# Nanobody replacements against a Bacteroidota AraC family transcriptional regulator

Target, an AraC family transcriptional regulator from Bacteroidota: MMVSDTTVQQAAKYILENLDRRGLSVHEVARAVYISERQFYRHLKKTTGMTPYLFIQKIRLQEAKHLADEKAVDSIEELARSVGYTRADHFVHLFSRKFGRHPQDILDS

Starting nanobody binder, numbered sequentially along the chain: QVQLQESGGGLVQAGGSLRLSCAASGSIVASAWITWYRQAPGKQREWVATMFTRGILIYASSVEGRFTLSRDNAKNTVYLQMNSLKPEDTAVYYCNLQKGSSEYWGQGTQVTVSS

Predicted structure:
Amino acid sequence: MMVSDTTVQQAAKYILENLDRRGLSVHEVARAVYISERQFYRHLKKTTGMTPYLFIQKIRLQEAKHLADEKAVDSIEELARSVGYTRADHFVHLFSRKFGRHPQDILDS
Amino acid sequence: QVQLQESGGGLVQAGGSLRLSCAASGSIVASAWITWYRQAPGKQREWVATMFTRGILIYASSVEGRFTLSRDNAKNTVYLQMNSLKPEDTAVYYCNLQKGSSEYWGQGTQVTVSS
């Protein structure tokens, strides 16, 4: 498949379906949408202003926010794992920077 | 079969705002991926923004910070709020909904931004 105006949506679909996998990589996402990593990088930067790593991070953190808002998990550790982070302290840092709130505060609210 | 109806397009001066609506004929908006595309005369269709299920939002860099995608599930309607409009935003805007293997398109609404 060549790069198209649906590549962003297809990449996000694959990421969402595989969020909890610690080994989800840029290579794997690019393969899933049938383009090279270089084409994926170039296309995402042009269309979204993001690198593939930041794109995956954005989707993971937005899903984490959704799970926290819904109280779908019982702990920060479970929240982090549900969206593919193995280190809760790293996850909390990224989440807090993006949303301006500690994820525990959302879970407790 | 789901039918989509876009509305809210028109002529606006640069710096102005418009709100596009996309009304669906069935209860699909809460469970579908919602995308806006646009196409200017003589140009390829361009992705603008997508809302995935569960509220995940991704915008094209050309519109991020100026456009806001939202939905009202009770009304089966999707909105694209467009602020700080520029002449390069002039295009026909299309609403697209995807659920499973099904894809639905509206007929488009014209947005014209004068300098």
């Amino acid at each position: 498949m060549m790069v198209s105006d649906t590549t962003v949506q297809q990449a996000a679909k694959y990421i969402l379906e595989n969020l909890d996998r610690r080994g989800l990589s840029v290579h794997e996402v690019a393969r899933a949408v049938y383009i090279s990593e270089r084409q994926f990088y170039r296309h995402l930067k042009k269309t979204t202003g993001m690198t593939p790593y930041l794109f995956i991070q954005k989707i993971r953190l937005q899903e984490a926010k959704h799970l926290a808002d819904e109280k779908a998990v019982d702990s920060i550790e479970e929240l982090a794992r549900s969206v593919g982070y193995t280190r809760a302290d790293h996850f909390v840092h990224l989440f807090s920077r993006k949303f301006g709130r500690h994820p525990q505060d959302i879970l407790d609210s | 079969q789901v039918q989509l109806q876009e509305s809210g397009g028109g002529l606006v001066q640069a710096g102005g705002s418009l709100r596009l609506s996309c009304a669906a004929s069935g209860s699909i908006v809460a469970s579908a991926w919602i995308t806006w595309y646009r196409q200017a005369p003589g140009k390829q269709r361009e992705w603008v923004a997508t809302m995935f299920t569960r509220g995940i939002l991704i915008y094209a860099s050309s519109v991020e910070g100026r456009f806001t995608l939202s939905r009202d599930n009770a009304k089966n309607t999707v909105y694209l709020q467009m602020n700080s409009l520029k002449p390069e935003d002039t295009a026909v805007y299309y609403c697209n909904l995807q659920k499973g293997s099904s894809e639905y398109w509206g007929q488009g609404t014209q947005v014209t931004v004068s300098s």

All structures and binding outcomes here were predicted by computation, and none was measured.

## Round 1: isoleucine 56 to proline

The binder's Ile56, in CDR2, packed against the target's Leu16, Gln62 and Glu63. Putting proline there was predicted to make binding weaker, so the starting design remained the running best. Pro56 lost the Glu63 contact, probably because its ring reaches less far and constrains the backbone.

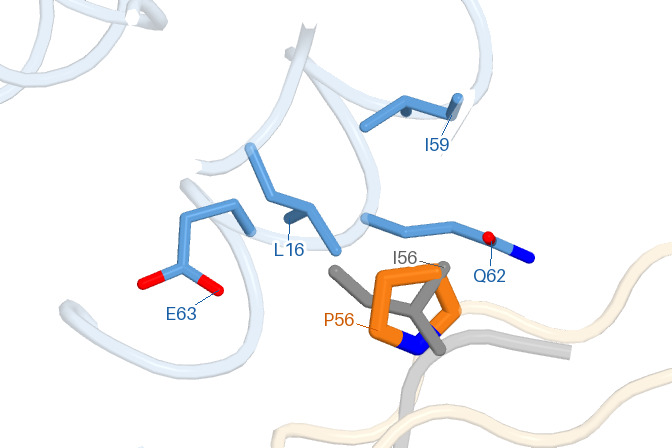
Isoleucine 56 to proline near target Leu16, Gln62 and Glu63, with the old side chain gray, the new one orange and target residues blue. Each close-up shows one of several predicted models, with close polar atoms joined by dashes; some don't hold up in repeat predictions, and the text doesn't count them.

## Round 2: arginine 54 to tyrosine, isoleucine 56 to threonine

The binder's Arg54, also in CDR2, formed a salt bridge with target Glu63 and lay against His66, beside the patch covered by Ile56. The computed consequence of replacing both was weakened binding. Tyr54 packed and made a backbone hydrogen bond with His66 but lacked the salt bridge, while Thr56 held only Gln62. Either loss could have mattered.

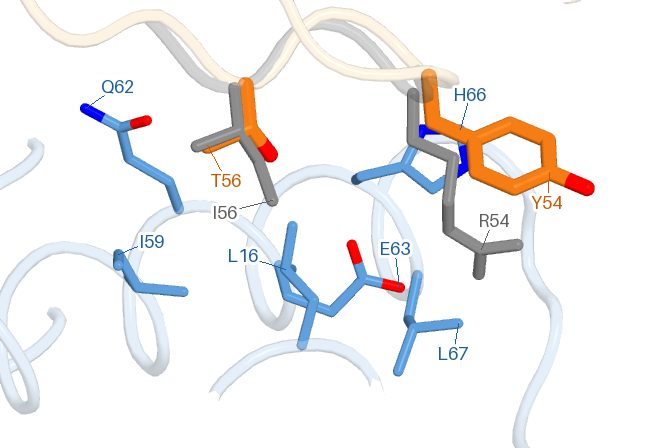
Arginine 54 to tyrosine and isoleucine 56 to threonine, with target Leu16, Gln62, Glu63 and His66.

## Round 3: isoleucine 56 to arginine, tyrosine 59 to asparagine

Binder Ile56 rested on target Leu16, Gln62 and Glu63, whereas binder Tyr59, in CDR2, only grazed target Thr47 and Thr48. The predicted verdict on binding was much worse, and no reliable complex emerged. A long, charged residue may have fitted poorly near Leu16, but the two replacements could not be separated.

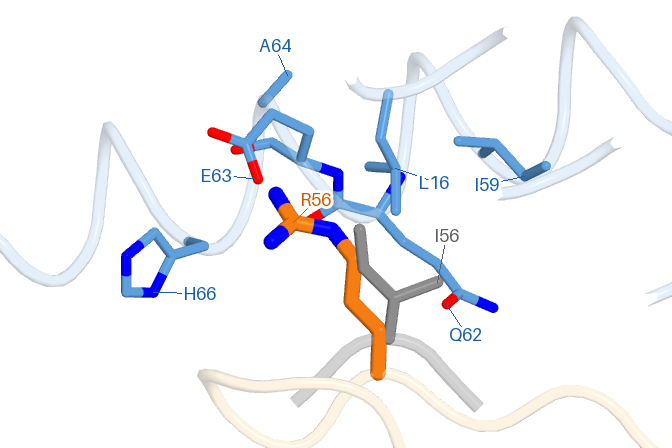
Isoleucine 56 to arginine, laid onto the earlier design's pose, near target Leu16, Gln62 and Glu63.

## Round 4: tyrosine 59 to lysine

This time the binder's Tyr59, on the fringe of target Thr47 and Thr48, was replaced alone. Adding lysine was predicted to make binding tighter, and this design became the running best. Lys59 was equally peripheral, although neighboring Ile58 gained contact with target Val8. The contacts did not clearly explain the gain.

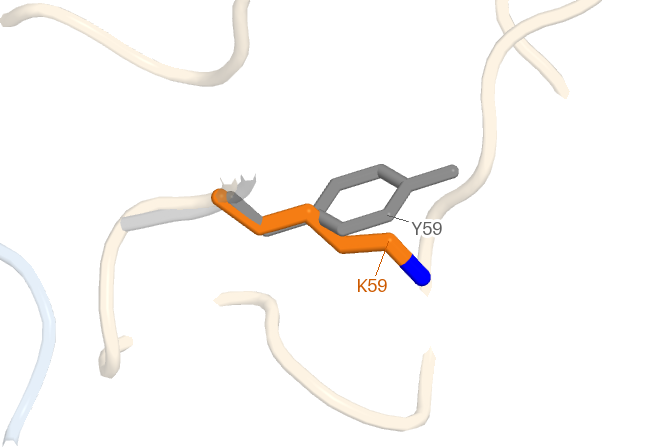
Tyrosine 59 to lysine, with no target residue close enough to be drawn.

## Round 5: isoleucine 56 to valine, isoleucine 58 to leucine

Binder Ile56 now touched the target's Leu16, Ile59, Gln62 and Glu63, and binder Ile58 touched its Val8 and Phe55. The modelled consequence was strengthened binding, and both replacements joined Lys59 in the running best.

Val56 gave up Leu16, while Leu58 exchanged Val8 for target Ile59. The backbones of binder Gly55 and Val56 gained hydrogen bonds to target His66. Reshaping the side chains while keeping them hydrophobic may have seated the loop better, though neither replacement could be credited alone.

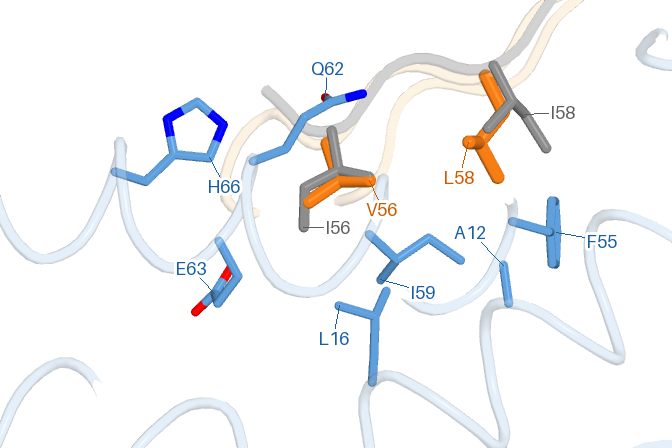
Isoleucine 56 to valine and isoleucine 58 to leucine, with target Leu16, Phe55, Ile59 and His66.

## Round 6: arginine 54 to tyrosine

In the running best, Arg54 formed salt bridges with the target's Glu63 and Glu70 and packed against His66. With tyrosine, predicted binding worsened sharply. Tyr54 still engaged His66, but both salt bridges vanished, as did the contacts of binder Thr50 and Phe52 with target Gln9. This acidic patch apparently favored a positive charge.

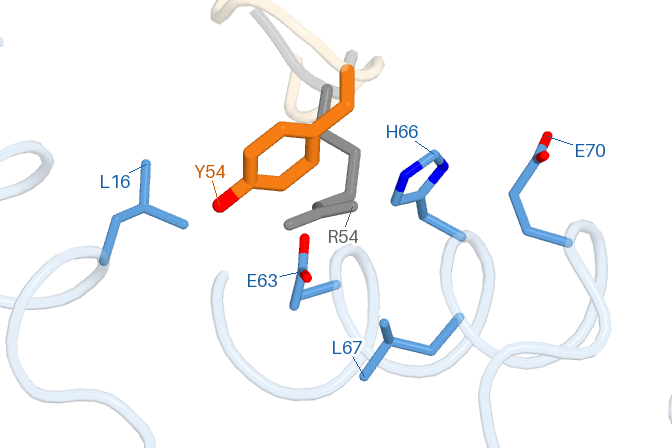
Arginine 54 to tyrosine, with target Glu63, His66 and Glu70.

## Round 7: threonine 35 to isoleucine, phenylalanine 52 to leucine

Binder Thr35, in CDR1, scarcely reached target Gln9, while Phe52, in CDR2, covered target Gln9, Ala12 and Leu16. Together, the replacements were predicted to make binding much weaker. Ile35 packed against Gln9, but binder Tyr37 lost its hydrogen bond to that residue, and Leu52 reached only Leu16. Both disturbances may have contributed.

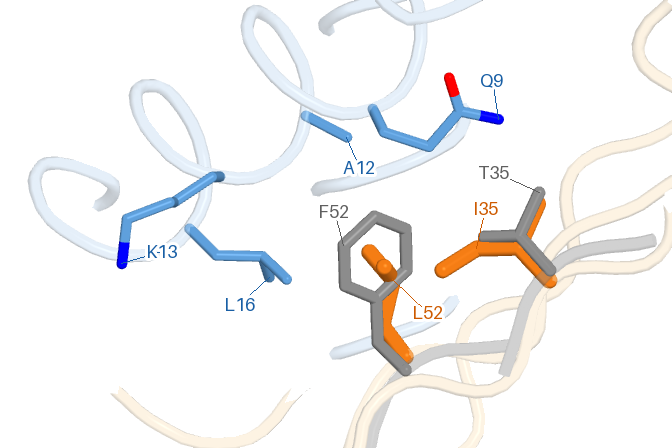
Threonine 35 to isoleucine and phenylalanine 52 to leucine, with target Gln9, Ala12 and Leu16.

## Round 8: leucine 57 to serine

The binder's Leu57, in CDR2, made a backbone hydrogen bond to target Gln62. The computed consequence of serine was weakened binding. That bond survived, although the one from binder Gly55 to target His66 did not. A larger side chain may have steadied the loop, but the direct contacts offered no explanation.

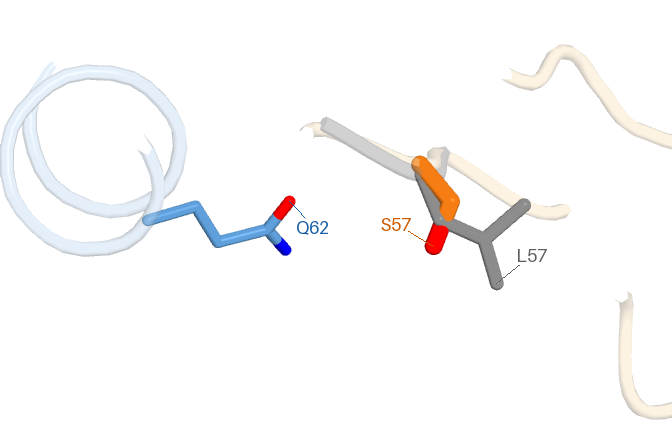
Leucine 57 to serine, beside target Gln62.

## Round 9: arginine 54 to asparagine

Binder Arg54 paired with target Glu63 and Glu70. With asparagine, the predicted verdict on binding was worse. Asn54 hydrogen-bonded to Glu63 and stayed against target His66, yet a short, neutral amide seemed an incomplete substitute for the salt bridges.

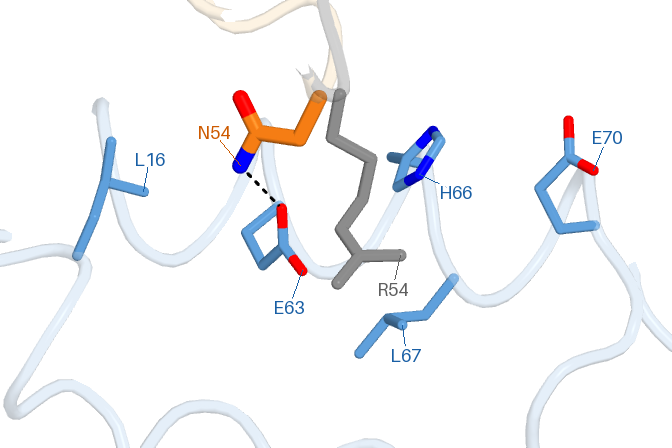
Arginine 54 to asparagine, with target Glu63, His66 and Glu70.

## Round 10: threonine 50 to glutamine

The binder's Thr50, in CDR2, sat against target Gln9. Introducing glutamine was predicted to make binding far weaker, and the complex could not be modelled with confidence. There may have been too little room for the longer side chain.

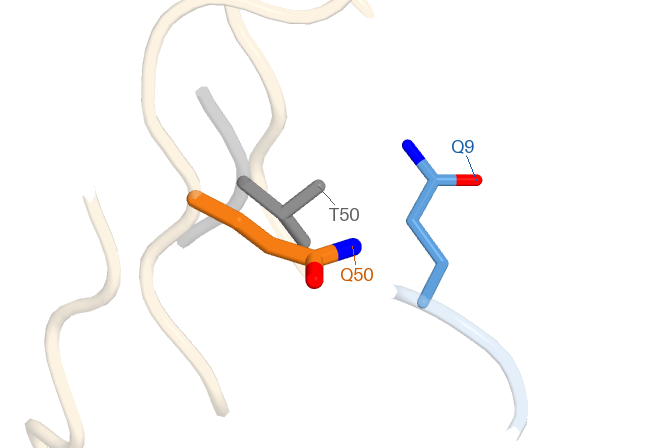
Threonine 50 to glutamine, beside target Gln9.

## Round 11: threonine 35 to glutamate, valine 56 to lysine

Binder Thr35 lay at the edge of target Gln9, and Val56 packed against target Ile59, Gln62 and Glu63. The modelled consequence was greatly weakened binding, with no dependable placement of the binder. As in round 3, a long positive residue at 56 was a suspect, but burying Glu35 could also have been costly.

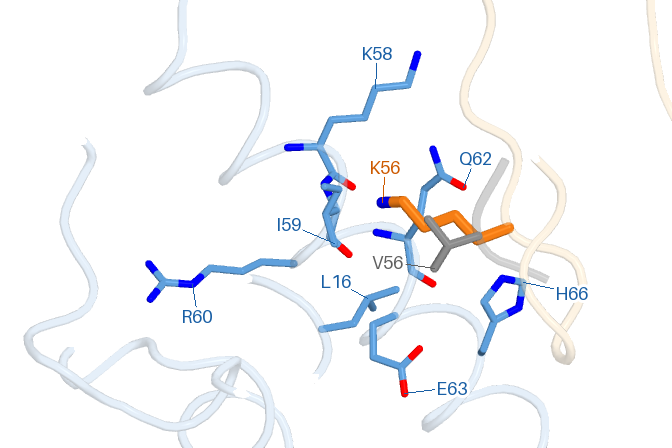
Valine 56 to lysine, laid onto the earlier design's pose, near target Leu16, Ile59, Gln62 and Glu63.

## Round 12: phenylalanine 52 to leucine

Binder Phe52 spanned target Gln9, Ala12 and Leu16. With leucine alone, predicted binding worsened. Leu52 retained only Leu16, suggesting that the broad ring covered this helix better. The drop was smaller than in round 7, so Ile35 had probably added to that loss.

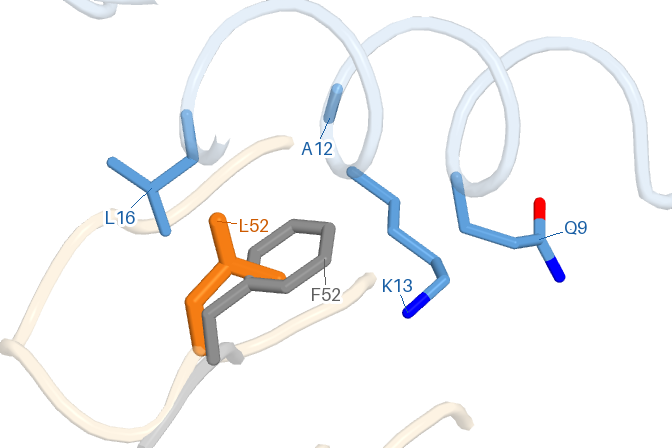
Phenylalanine 52 to leucine, with target Gln9, Ala12 and Leu16.

## Round 13: arginine 54 to leucine

Besides its salt bridges, binder Arg54 packed against target Glu63 and His66. Placing leucine there was predicted to make binding much weaker. Leu54 preserved both packing contacts, which pointed to the missing charge as the likely cause.

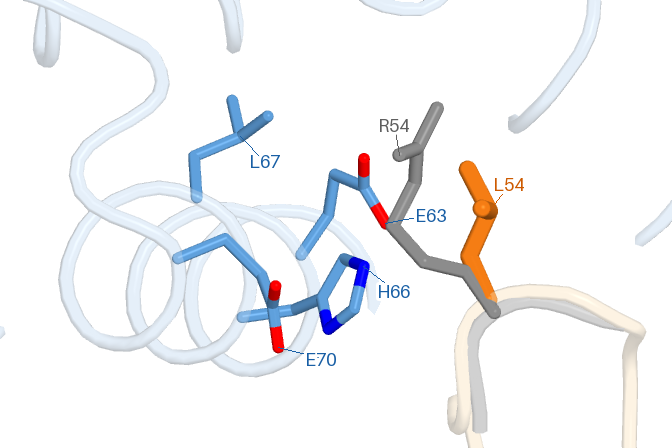
Arginine 54 to leucine, with target Glu63, His66 and Glu70.

## Round 14: arginine 54 to serine, leucine 58 to arginine

Binder Arg54 engaged the target's Glu63 and Glu70, and binder Leu58 lay on its Phe55 and Ile59. The computed consequence was severely weakened binding, without a trustworthy complex. The pair removed a charge from an acidic patch and added one at a hydrophobic patch, and either might have been responsible.

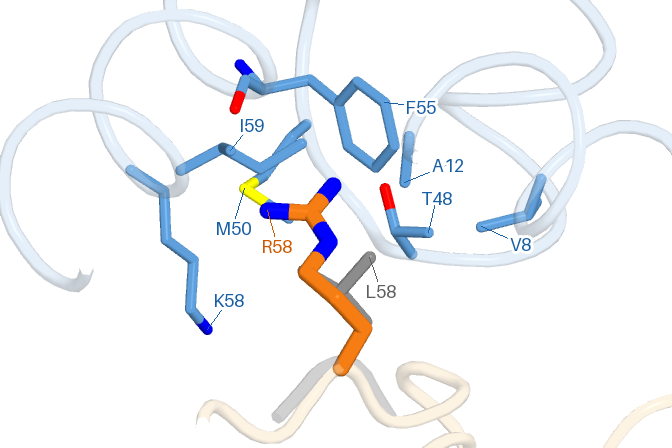
Leucine 58 to arginine, laid onto the earlier design's pose, near target Phe55, Lys58 and Ile59.

## Round 15: threonine 50 to serine, leucine 57 to tyrosine

Binder Thr50 touched target Gln9, and the Leu57 backbone bonded to target Gln62. Predicted binding held about steady, and the running best was unchanged.

Ser50 drew back from Gln9, Tyr57 kept the backbone bond, and binder Tyr37 and Arg45 gained packing on target Thr6 and Asp5, respectively. Both replacements may have been tolerated, or their effects may have cancelled. The bond from binder Gly55 to target His66 disappeared here too, so it seemed dispensable.

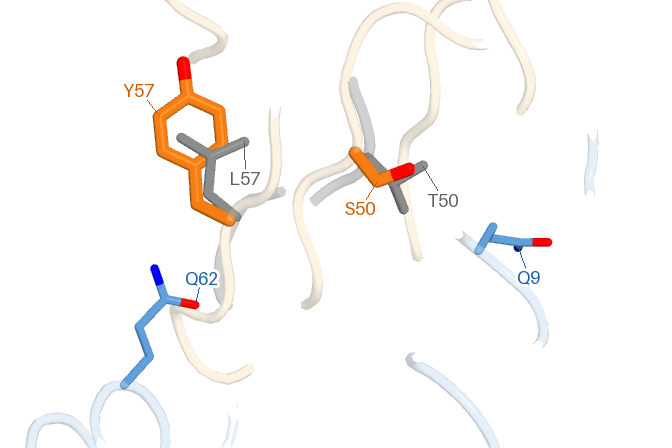
Threonine 50 to serine and leucine 57 to tyrosine, with target Gln9 and Gln62.

## Round 16: arginine 54 to tyrosine, lysine 59 to glycine

Binder Arg54 bridged to target Glu63 and Glu70, while binder Lys59 only brushed target Thr47 and Thr48. The two replacements were predicted to make binding far weaker. Tyr54 again lost the salt bridges, and Gly59 remained marginal. Tyrosine alone had caused a large drop in round 6 and could account for this one.

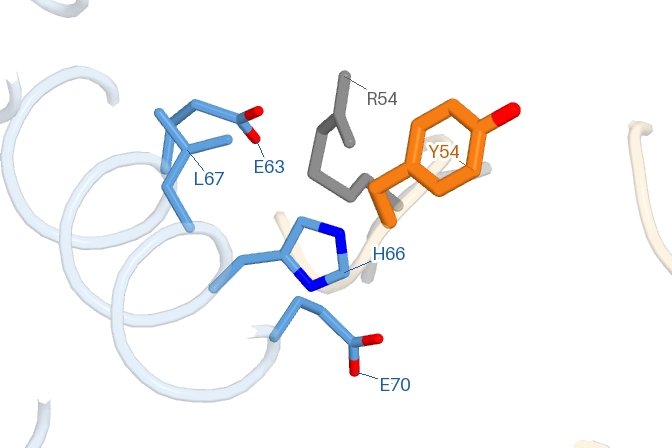
Arginine 54 to tyrosine, near target Glu63, His66, Leu67 and Glu70.

## Round 17: tryptophan 33 to aspartate

The binder's Trp33, in CDR1, leaned against target Lys13. The modelled consequence of aspartate was greatly strengthened binding, and this design became the running best.

Asp33 formed a salt bridge with Lys13. Binder Phe52 shifted from target Gln9 to Lys13, while binder Tyr37 lost its hydrogen bond to Gln9 and gained packing on Thr6. An opposite charge probably suited the lysine better than a bulky ring did.

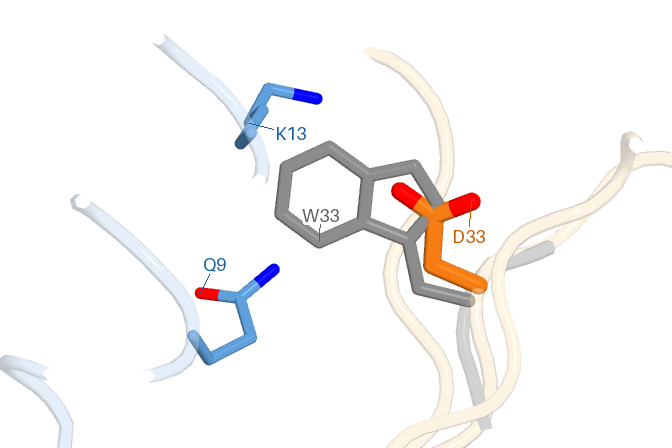
Tryptophan 33 to aspartate, with target Gln9 and Lys13.

## Round 18: phenylalanine 52 to tyrosine

Binder Phe52 now covered target Ala12, Lys13 and Leu16. With tyrosine, the predicted verdict on binding was worse. Tyr52 kept all three contacts and added a hydrogen bond to the backbone of target Gln9, so the contacts did not explain the loss. Burying the hydroxyl may have cost more than the bond returned.

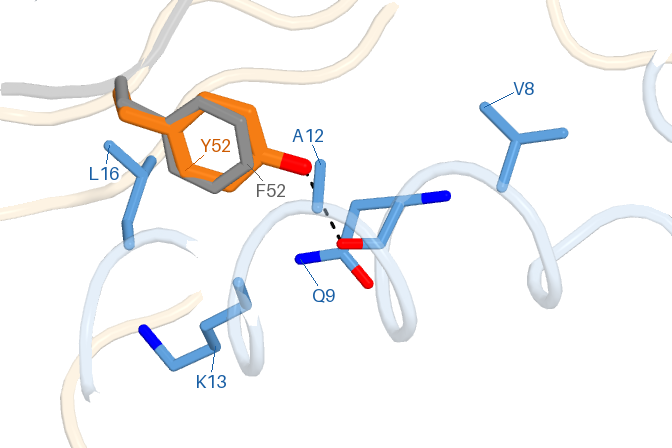
Phenylalanine 52 to tyrosine, with target Gln9, Ala12, Lys13 and Leu16.

## The final design

The overall best came from round 17 and carried tryptophan 33 to aspartate, isoleucine 56 to valine, isoleucine 58 to leucine and tyrosine 59 to lysine. Its predicted binding was far stronger than the starting design's, and its interface was modelled with confidence.

Final sequence: QVQLQESGGGLVQAGGSLRLSCAASGSIVASADITWYRQAPGKQREWVATMFTRGVLLKASSVEGRFTLSRDNAKNTVYLQMNSLKPEDTAVYYCNLQKGSSEYWGQGTQVTVSS

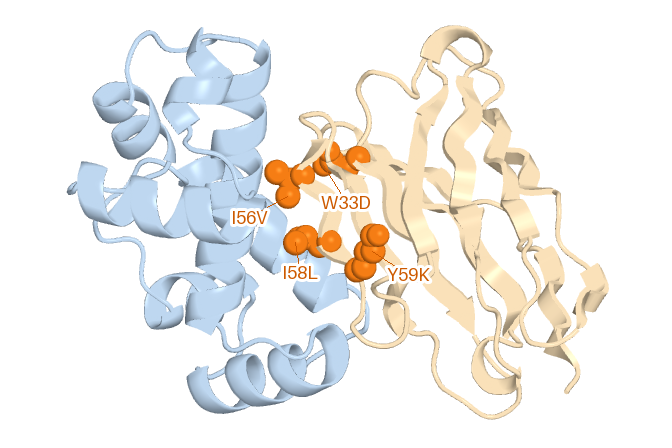
The whole final complex, with the target pale blue, the binder pale orange and side chains that differ from the start as orange spheres.

## What this target wants from a binder

The predictions favored complementary charges at two sites: binder Asp33 against target Lys13, and binder Arg54 against target Glu63. They also favored hydrophobic packing, with phenylalanine at binder position 52 over target Ala12 and Leu16, and compact aliphatic residues at 56 and 58, best as the valine and leucine pair, over target Leu16, Phe55 and Ile59.

Binder position 50 appeared to need a small side chain beside target Gln9. Position 57 bonded to target Gln62 through its backbone but seemed to prefer a larger residue, and lysine was favored over tyrosine at 59 for unclear reasons. The binder's framework residues Tyr37, Arg45, Trp47 and Ser61 supported the interface around target Asp5, Thr6, Val8, Thr47 and Thr48, but were never varied.

The predictions argued against neutral residues at binder position 54, leucine or tyrosine at 52, glutamine at 50, proline at 56 and serine at 57. Long, positive residues at 56 or 58, and isoleucine or glutamate at 35, also looked unfavorable, although these appeared only alongside other replacements.